# Editing a minibinder against a Jeotgalibacillus DUF2487 family protein

Target, a DUF2487 family protein from Jeotgalibacillus: MIWSGKEITLYFQEKKYIDTVTVPLLPVSFGESSRQEAEQGEFIPLLTSLLERQFKGRMLLLPPFTYFSTESDEQKKQRLNDWVLQFKKEEFKNIIFVTADPFWRGHEQEFDAEIIWMPSIPMEHMDAKYKQKIVDDQVSQLVKLIVQKWQAN

Starting binder: NKSKKSEEEKEKELEEFLEFLRELFELYEKGGSEEEYKAFFKKSFEKFKELFGEDNIYTKWVYSQYLSVSQ

In silico complex, binder last:
């Protein structure tokens, strides 16, 4: 399921089967990191959209959680935790965040959710067919991680 | 002059990059330390530079990751 006007009615009808929420995490800044952050903004939504296709009937893919990378570490973590608390109120059994921002590495255990880090791929500098092969491989790795997380719950 | 690559050369680059991504994923899955990430990206950069040169898109990308974890 994706977050769209077309699919949201079906989500509420099938809510008992949709036990997993997935959210891309996207940083923004206007400085030296802008290029790398913009590349994440191309790659991670593509990756998560292909992931959702693999897990139709169990996963709800939301719009990205977007933050300024220049926010304090505590502000970023608190804002993410507010989303986690809301998802728990909605009774999602599995809360999955997907990011290419290295800030989240080493902080995964601070949340009652799963944070999966994947390296960003330079989408704008790559021939479309090689880009697709790399993205397909990354989706395969992400699928393996998510299945492992579901089995641990 | 060097902008024209054969399909065979592009496929070799892709194969090396996919192997690199799988090794990076394994490092992440086991919970690699920051020191392990730095060493992995440095070693990977040296390999890509030797195989494909400093101007190669994959070499530049691996180098940017090394800088990201080194700071």
């Amino acid at each position: 399921m994706i977050w769209s006007g077309k699919e949201i009615t079906l989500y509420f009808q099938e809510k008992k089967y949709i036990d997993t929420v997935t959210v891309p995490l996207l940083p923004v800044s206007f400085g030296e990191s802008s290029r790398q952050e913009a590349e994440q903004g191309e790659f991670i939504p593509l990756l998560t959209s292909l992931l959702e296709r693999q897990f139709k009937g169990r996963m709800l893919l939301l719009p990205p959680f977007t933050y300024f990378s220049t926010e304090s570490d505590e502000q970023k973590k608190q804002r993410l935790n507010d989303w986690v608390l809301q998802f728990k109120k909605e009774e999602f059994k599995n809360i999955i965040f997907v990011t290419a921002d290295p800030f989240w590495r080493g902080h995964e255990q601070e949340f009652d959710a799963e944070i999966i880090w994947m390296p960003s791929i330079p989408m704008e500098h790559m021939d479309a067919k090689y880009k697709q092969k790399i993205v397909d491989d990354q989706v395969s790795q992400l699928v393996k991680l998510i299945v492992q997380k579901w089995q641990a719950n | 002059n060097k902008s024209k690559k054969s399909e065979e050369e592009k496929e070799k680059e892709l194969e090396e990059f996919l192997e690199f991504l799988r090794e990076l994923f394994e490092l992440y899955e086991k919970g690699g330390s920051e020191e392990e990430y730095k060493a992995f990206f440095k070693k990977s950069f040296e390999k890509f530079k030797e195989l494909f040169g400093e101007d190669n898109i994959y070499t530049k990308w691996v180098y940017s990751q090394y800088l990201s974890v080194s700071q």

All structures and changes in binding described here were computed, not measured.

## Trial 1: p.Leu14Phe

The edit p.Leu14Phe was predicted to be helpful relative to the starting binder. In the binder's first helix, Leu14 had rested against the target's Tyr130, Lys133 and Ile134. Phenylalanine kept those partners, and its broader ring probably covered them more fully. This design became the reference, the running best on which further edits were made.

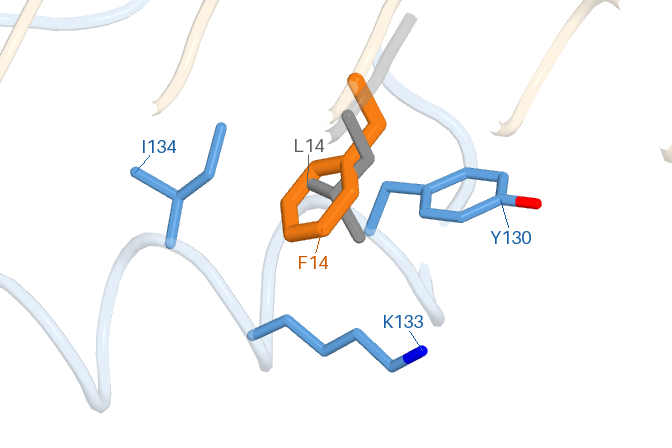
The binder's p.Leu14Phe, old side chain in gray and new in orange, with the target's Tyr130, Lys133 and Ile134 in blue. In every panel, a dashed line is a polar contact in that particular model; the text follows the consensus of the predictions, so the two can differ.

## Trial 2: p.Leu21Tyr

With p.Leu21Tyr, the binder was more likely to bind, by the model. Leu21, also in the first helix, had touched the target's Pro119, Ile121 and Ile134. Tyrosine preserved these contacts, reached the target's Gln138 and hydrogen-bonded to the backbone of Pro119. A ring with a polar tip seemed to suit this nonpolar patch with its accessible backbone. Tyr21 joined the reference.

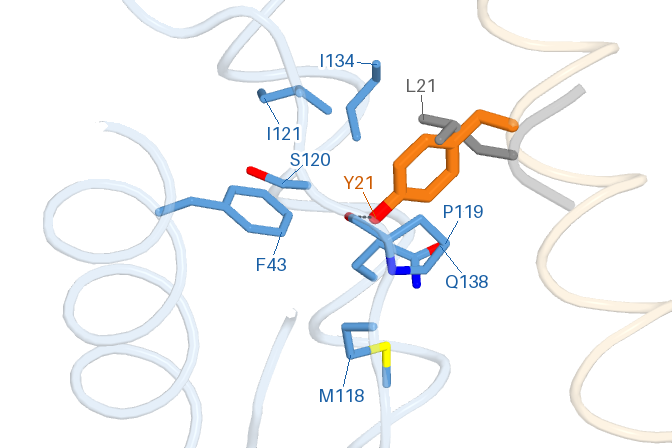
The edit p.Leu21Tyr among target residues including Pro119, Ile121, Ile134 and Gln138.

## Trial 3: p.Leu24Ala/p.Gln65Glu

The pair p.Leu24Ala/p.Gln65Glu scored above the reference. Alanine gave up most of Leu24's contact with the target's Trp117 and Pro119, while Glu65, in the third helix, only grazed the target's Gln36 and Ser120. The binder's Phe25 left the target's Gln141 and gained Ile116 and Trp117, so the smaller neighbor may have let it settle against that strand. Neither edit could be credited alone, and both were kept.

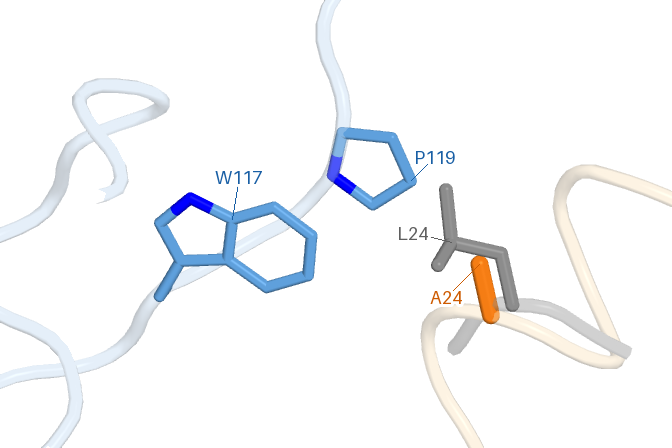
The edit p.Leu24Ala beside the target's Trp117 and Pro119.

## Trial 4: p.Glu11Tyr

The model found p.Glu11Tyr harmless but no improvement. A backbone hydrogen bond between the binder's Glu11 and the target's Tyr130 gave way to contact with the new ring, while the binder's Phe25 lost the target's Ile116 and Trp117. Gains and losses may have canceled, and Glu11 stayed.

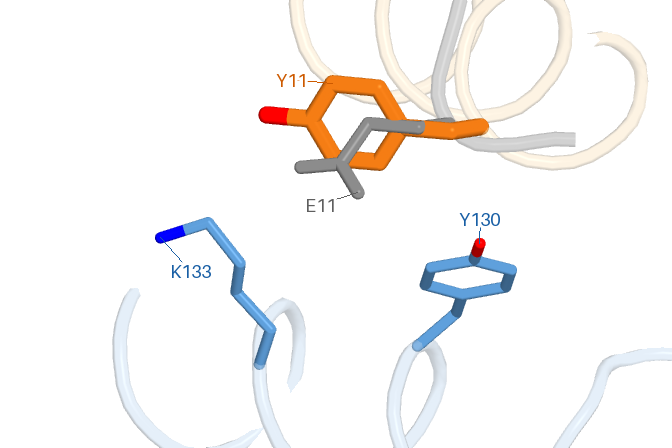
The edit p.Glu11Tyr near the target's Tyr130 and Lys133.

## Trial 5: p.Glu11Asp/p.Leu18Ile/p.Glu29Gln/p.Tyr58Phe

Together, p.Glu11Asp/p.Leu18Ile/p.Glu29Gln/p.Tyr58Phe scored far below the reference and were dropped. Asp11 still hydrogen-bonded to the target's Tyr130, Ile18 still met its Ile134, and Phe58 still lay against its Pro122 and Met126. Gln29 loosened contact with the target's Leu145, and the binder's Tyr37 lost the target's Arg105. These modest shifts did not explain so large a fall.

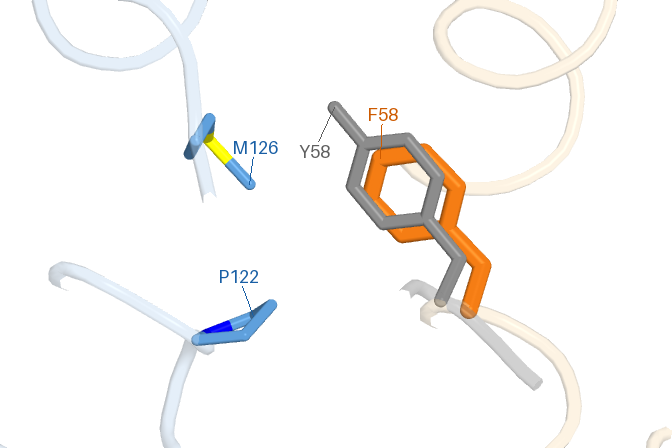
The edit p.Tyr58Phe beside the target's Pro122 and Met126.

## Trial 6: p.Phe17Pro

The edit p.Phe17Pro was predicted to be very harmful and was discarded. Phe17 had nestled among the target's Ile121, Pro122, Met126 and Ile134, whereas the variant could not be placed reliably. Proline removed the ring and, lacking a backbone amide hydrogen, probably disrupted the binder's first helix too.

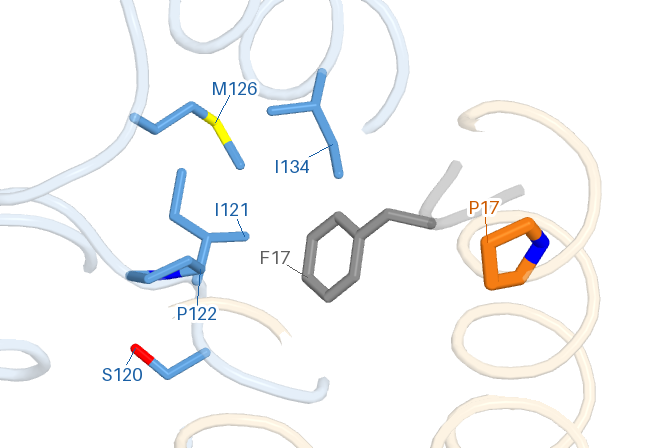
The edit p.Phe17Pro, overlaid on the earlier design's pose, with the target's Ile121, Pro122, Met126 and Ile134.

## Trial 7: p.Phe17Leu/p.Tyr28Ile/p.Ile57His/p.Trp61Thr

The combination p.Phe17Leu/p.Tyr28Ile/p.Ile57His/p.Trp61Thr made binding less likely, by the model. Leu17 retained only the target's Ile134. Ile28 still touched the target's Trp117 but lost tyrosine's hydrogen bonds to Glu108 and the backbone of Ile115 and Trp117. Thr61 touched only the target's Pro122, losing tryptophan's bond to the Ser120 backbone, while His57 stayed against the target's His125. Shrinking several aromatic residues probably cost too much contact, and none of the edits was kept.

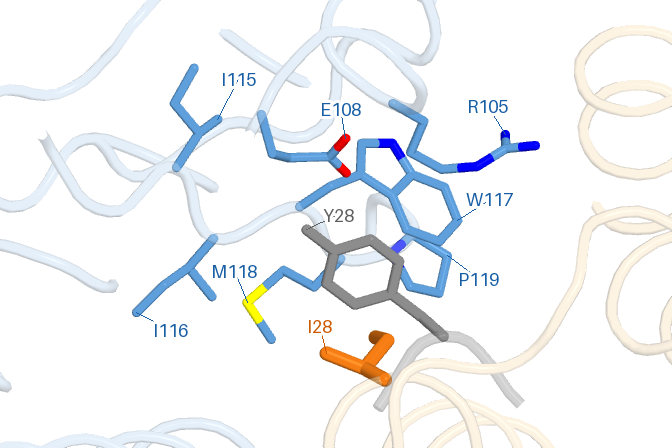
The edit p.Tyr28Ile among target residues including Glu108, Ile115, Trp117 and Met118.

## Trial 8: p.Tyr21Leu/p.Tyr37Leu

The pair p.Tyr21Leu/p.Tyr37Leu scored below the reference, which stood. Leu21 lost the hydrogen bond to the target's Pro119 backbone and the contacts with Met118 and Gln138. In the second helix, Leu37 met the target's Arg105 as tyrosine had. Given trial 2, the reversal at binder position 21 was the likelier cause.

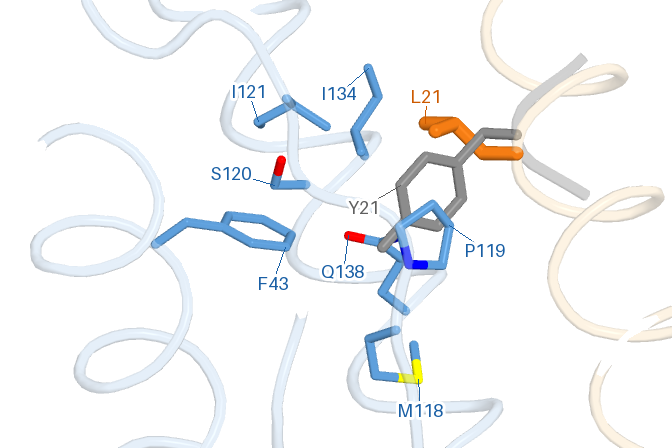
The edit p.Tyr21Leu with target residues including Met118, Pro119 and Gln138.

## Trial 9: p.Glu11Leu/p.Glu65Asp

With p.Glu11Leu/p.Glu65Asp, the binder was far less likely to bind, by the model, and both edits were dropped. Glu11 had made a backbone hydrogen bond with the target's Tyr130, and Glu65 had only brushed its Gln36 and Ser120. The variant had no dependable placement, and those light contacts did not explain why.

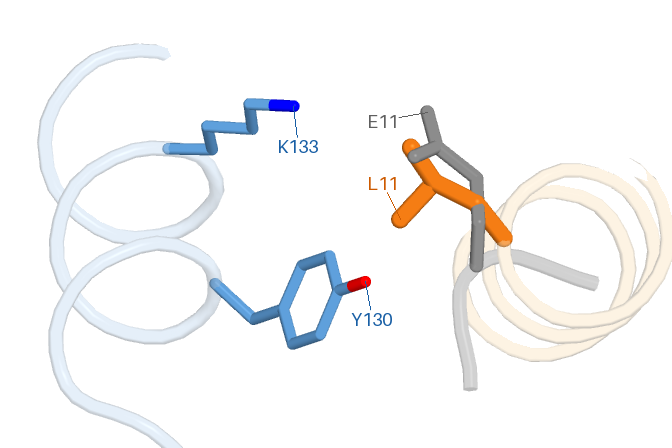
The edit p.Glu11Leu, overlaid on the earlier design's pose, near the target's Tyr130 and Lys133.

## Trial 10: p.Phe17Tyr/p.Phe25Tyr

The edits p.Phe17Tyr/p.Phe25Tyr were predicted to be very harmful. Phe17 had occupied the patch around the target's Ile121, and Phe25 had lain against its Ile116, Trp117, Met118 and Leu145. Neither tyrosine held a lasting contact. Burying a hydroxyl without a partner is costly, which may have mattered at either site. Both phenylalanines stayed.

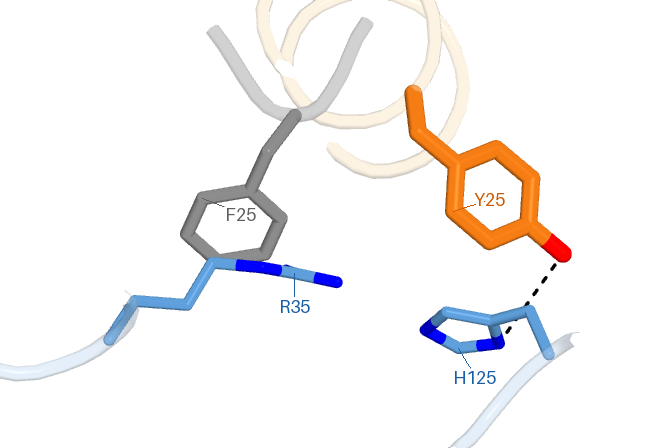
The edit p.Phe25Tyr, with the old binder overlaid on the new pose, and the target's Arg35 and His125.

## Trial 11: p.Ala24Tyr

The variant p.Ala24Tyr scored about level with the reference. Where alanine had made scant contact, tyrosine lay against the target's Trp117, Met118 and Pro119 and hydrogen-bonded to the Trp117 backbone. However, the binder's Arg22 lost its salt bridge to the target's Asp137, and its Phe17 lost the target's Pro122, perhaps offsetting the gain. Ala24 remained.

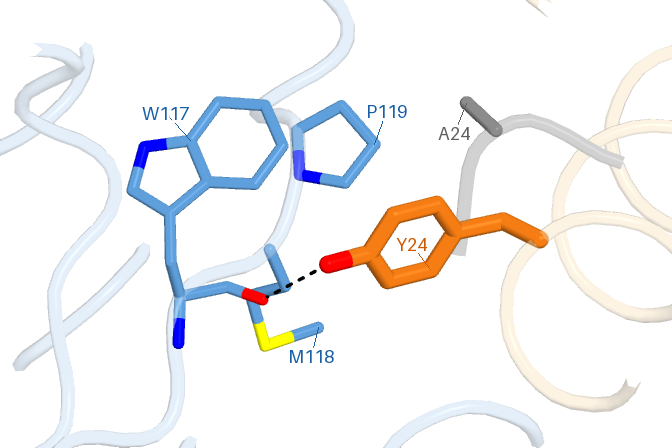
The edit p.Ala24Tyr beside the target's Trp117, Met118 and Pro119.

## Trial 12: p.Tyr21His/p.Ile57His

The pair p.Tyr21His/p.Ile57His was predicted to be harmless, without displacing the reference. His21 lost the target's Met118 and Ile121 but kept the hydrogen bond to the Pro119 backbone and added one to Gln138. His57 touched the target's His125, as isoleucine had. Another polar ring thus appeared able to serve at binder position 21.

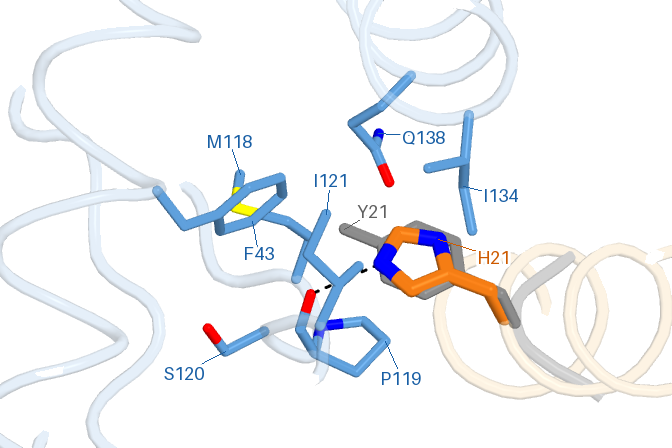
The edit p.Tyr21His with target residues including Pro119, Ile134 and Gln138.

## Trial 13: p.Glu7Asn

After p.Glu7Asn, binding was about as likely as before, by the model. Near the start of the first helix, Glu7 had formed a salt bridge with the target's Lys129, whereas asparagine merely skimmed its Tyr130. That bridge probably contributed little, as is common for charge pairs exposed to water. The reference kept Glu7.

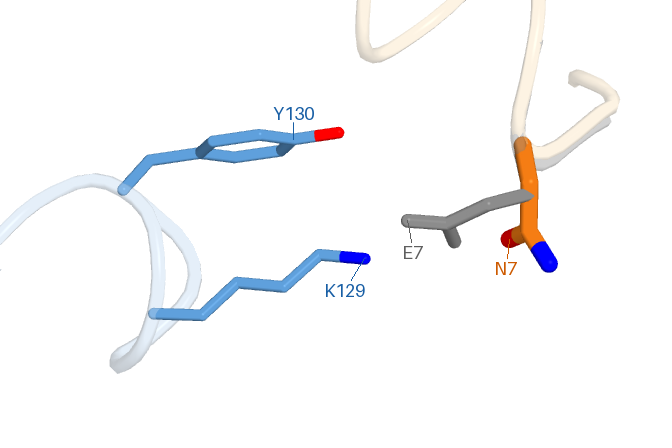
The edit p.Glu7Asn near the target's Lys129 and Tyr130.

## Trial 14: p.Glu7Val/p.Glu11Leu/p.Arg22Asn/p.Trp61Ile

The set p.Glu7Val/p.Glu11Leu/p.Arg22Asn/p.Trp61Ile scored far below the reference and was set aside. It removed the side chains that formed salt bridges with the target's Lys129 and Asp137, along with the ring covering its Ser120, Ile121 and Pro122. No trustworthy pose emerged. Leu11 had also appeared in trial 9, which made it a suspect, though it was never tested alone.

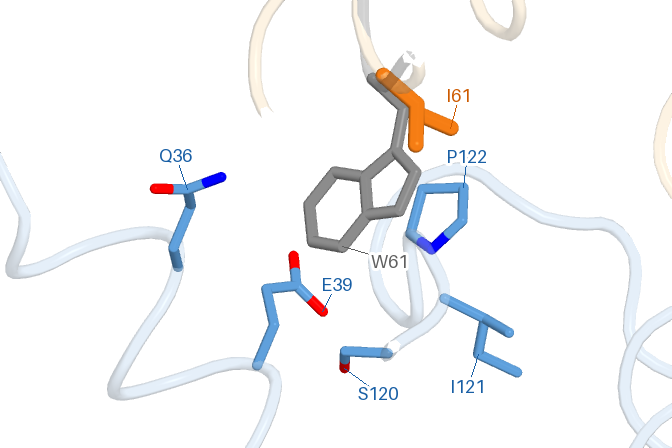
The edit p.Trp61Ile, overlaid on the earlier design's pose, with target residues including Ser120, Ile121 and Pro122.

## Trial 15: p.Lys2Asp/p.Tyr28Ser/p.Tyr37Leu/p.Val62Ala

The set p.Lys2Asp/p.Tyr28Ser/p.Tyr37Leu/p.Val62Ala was predicted to be helpful and became the reference. Ser28 gave up tyrosine's hydrogen bonds to the target's Glu108 and strand backbone, but formed one to Arg105, as did the backbone of the binder's Gly32. The binder's Leu37 and Phe41 both gained the target's Trp117, suggesting that smaller side chains let the second helix approach. Binder positions 2 and 62 made no lasting contact before or after. No single edit could be credited.

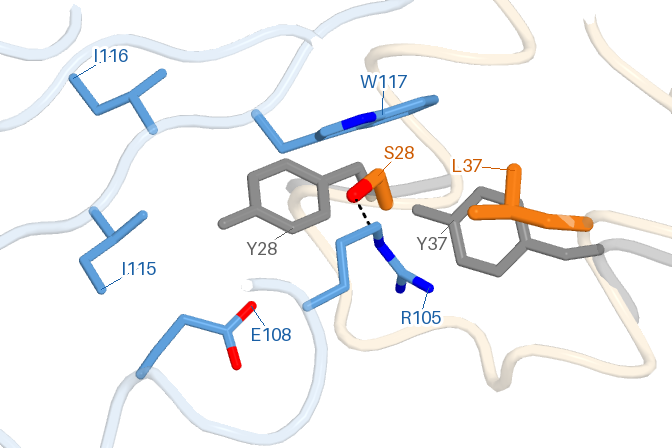
The edits p.Tyr28Ser/p.Tyr37Leu with target residues including Arg105, Glu108 and Trp117.

## Trial 16: p.Trp61Val

The edit p.Trp61Val was predicted to be harmful and was not kept. In the third helix, Trp61 had hydrogen-bonded to the target's Ser120 backbone and covered Ile121 and Pro122. Valine reached only Pro122, probably because it was too short, and its side chain could not donate a hydrogen bond.

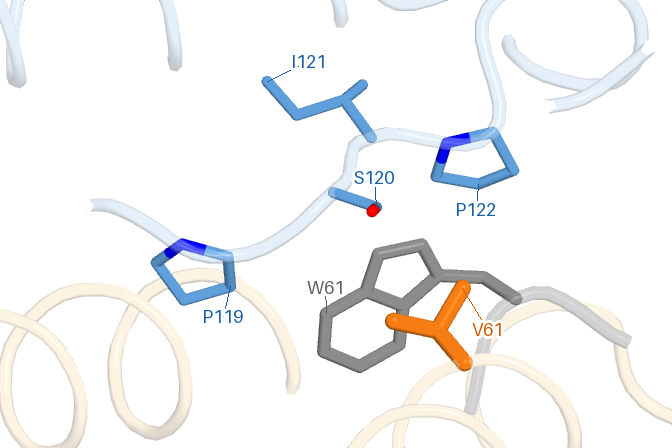
The edit p.Trp61Val beside the target's Pro119, Ser120, Ile121 and Pro122.

## The final design

The best design came from trial 15 and carried p.Lys2Asp/p.Leu14Phe/p.Leu21Tyr/p.Leu24Ala/p.Tyr28Ser/p.Tyr37Leu/p.Val62Ala/p.Gln65Glu. It scored far above the starting binder, with a confidently modelled interface.

Final binder: NDSKKSEEEKEKEFEEFLEFYREAFELSEKGGSEEELKAFFKKSFEKFKELFGEDNIYTKWAYSEYLSVSQ

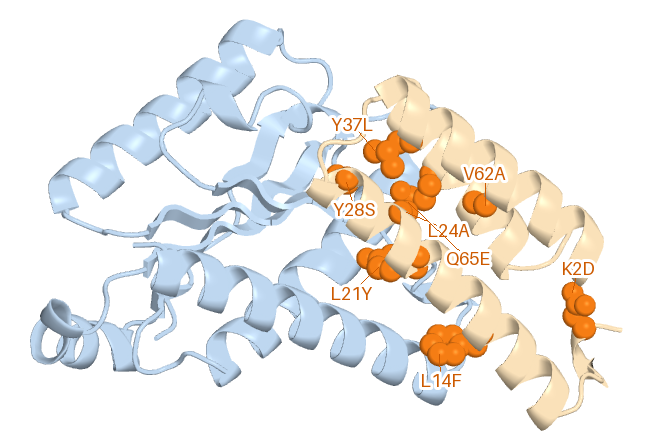
The final complex, with the target in pale blue, the binder in pale orange and side chains that differ from the start as orange spheres.

## What the target wants from a binder

The predictions favored aromatic side chains along the target's stretch from Ile116 to Pro122 and its helix bearing Tyr130 and Ile134. The clearest support was for the binder's Phe14 against that helix, and for Tyr21 and Trp61, which combined ring contact with hydrogen bonds to the target's backbone. Histidine appeared tolerable at binder position 21. The binder's Phe17 and Phe25 covered nonpolar patches and were best left unchanged.

Near the target's Arg105 and Trp117, the predictions favored the binder's smaller Ala24, Ser28 and Leu37, although each arrived with other edits. The salt bridge from the binder's Glu7 appeared dispensable.

Binder changes to avoid were proline at position 17, leucine at 21, a small side chain at 61, and tyrosines at 17 and 25 together. Leucine at 11 also warranted caution. Extra contact alone, as with tyrosine at 24, did not ensure better predicted binding.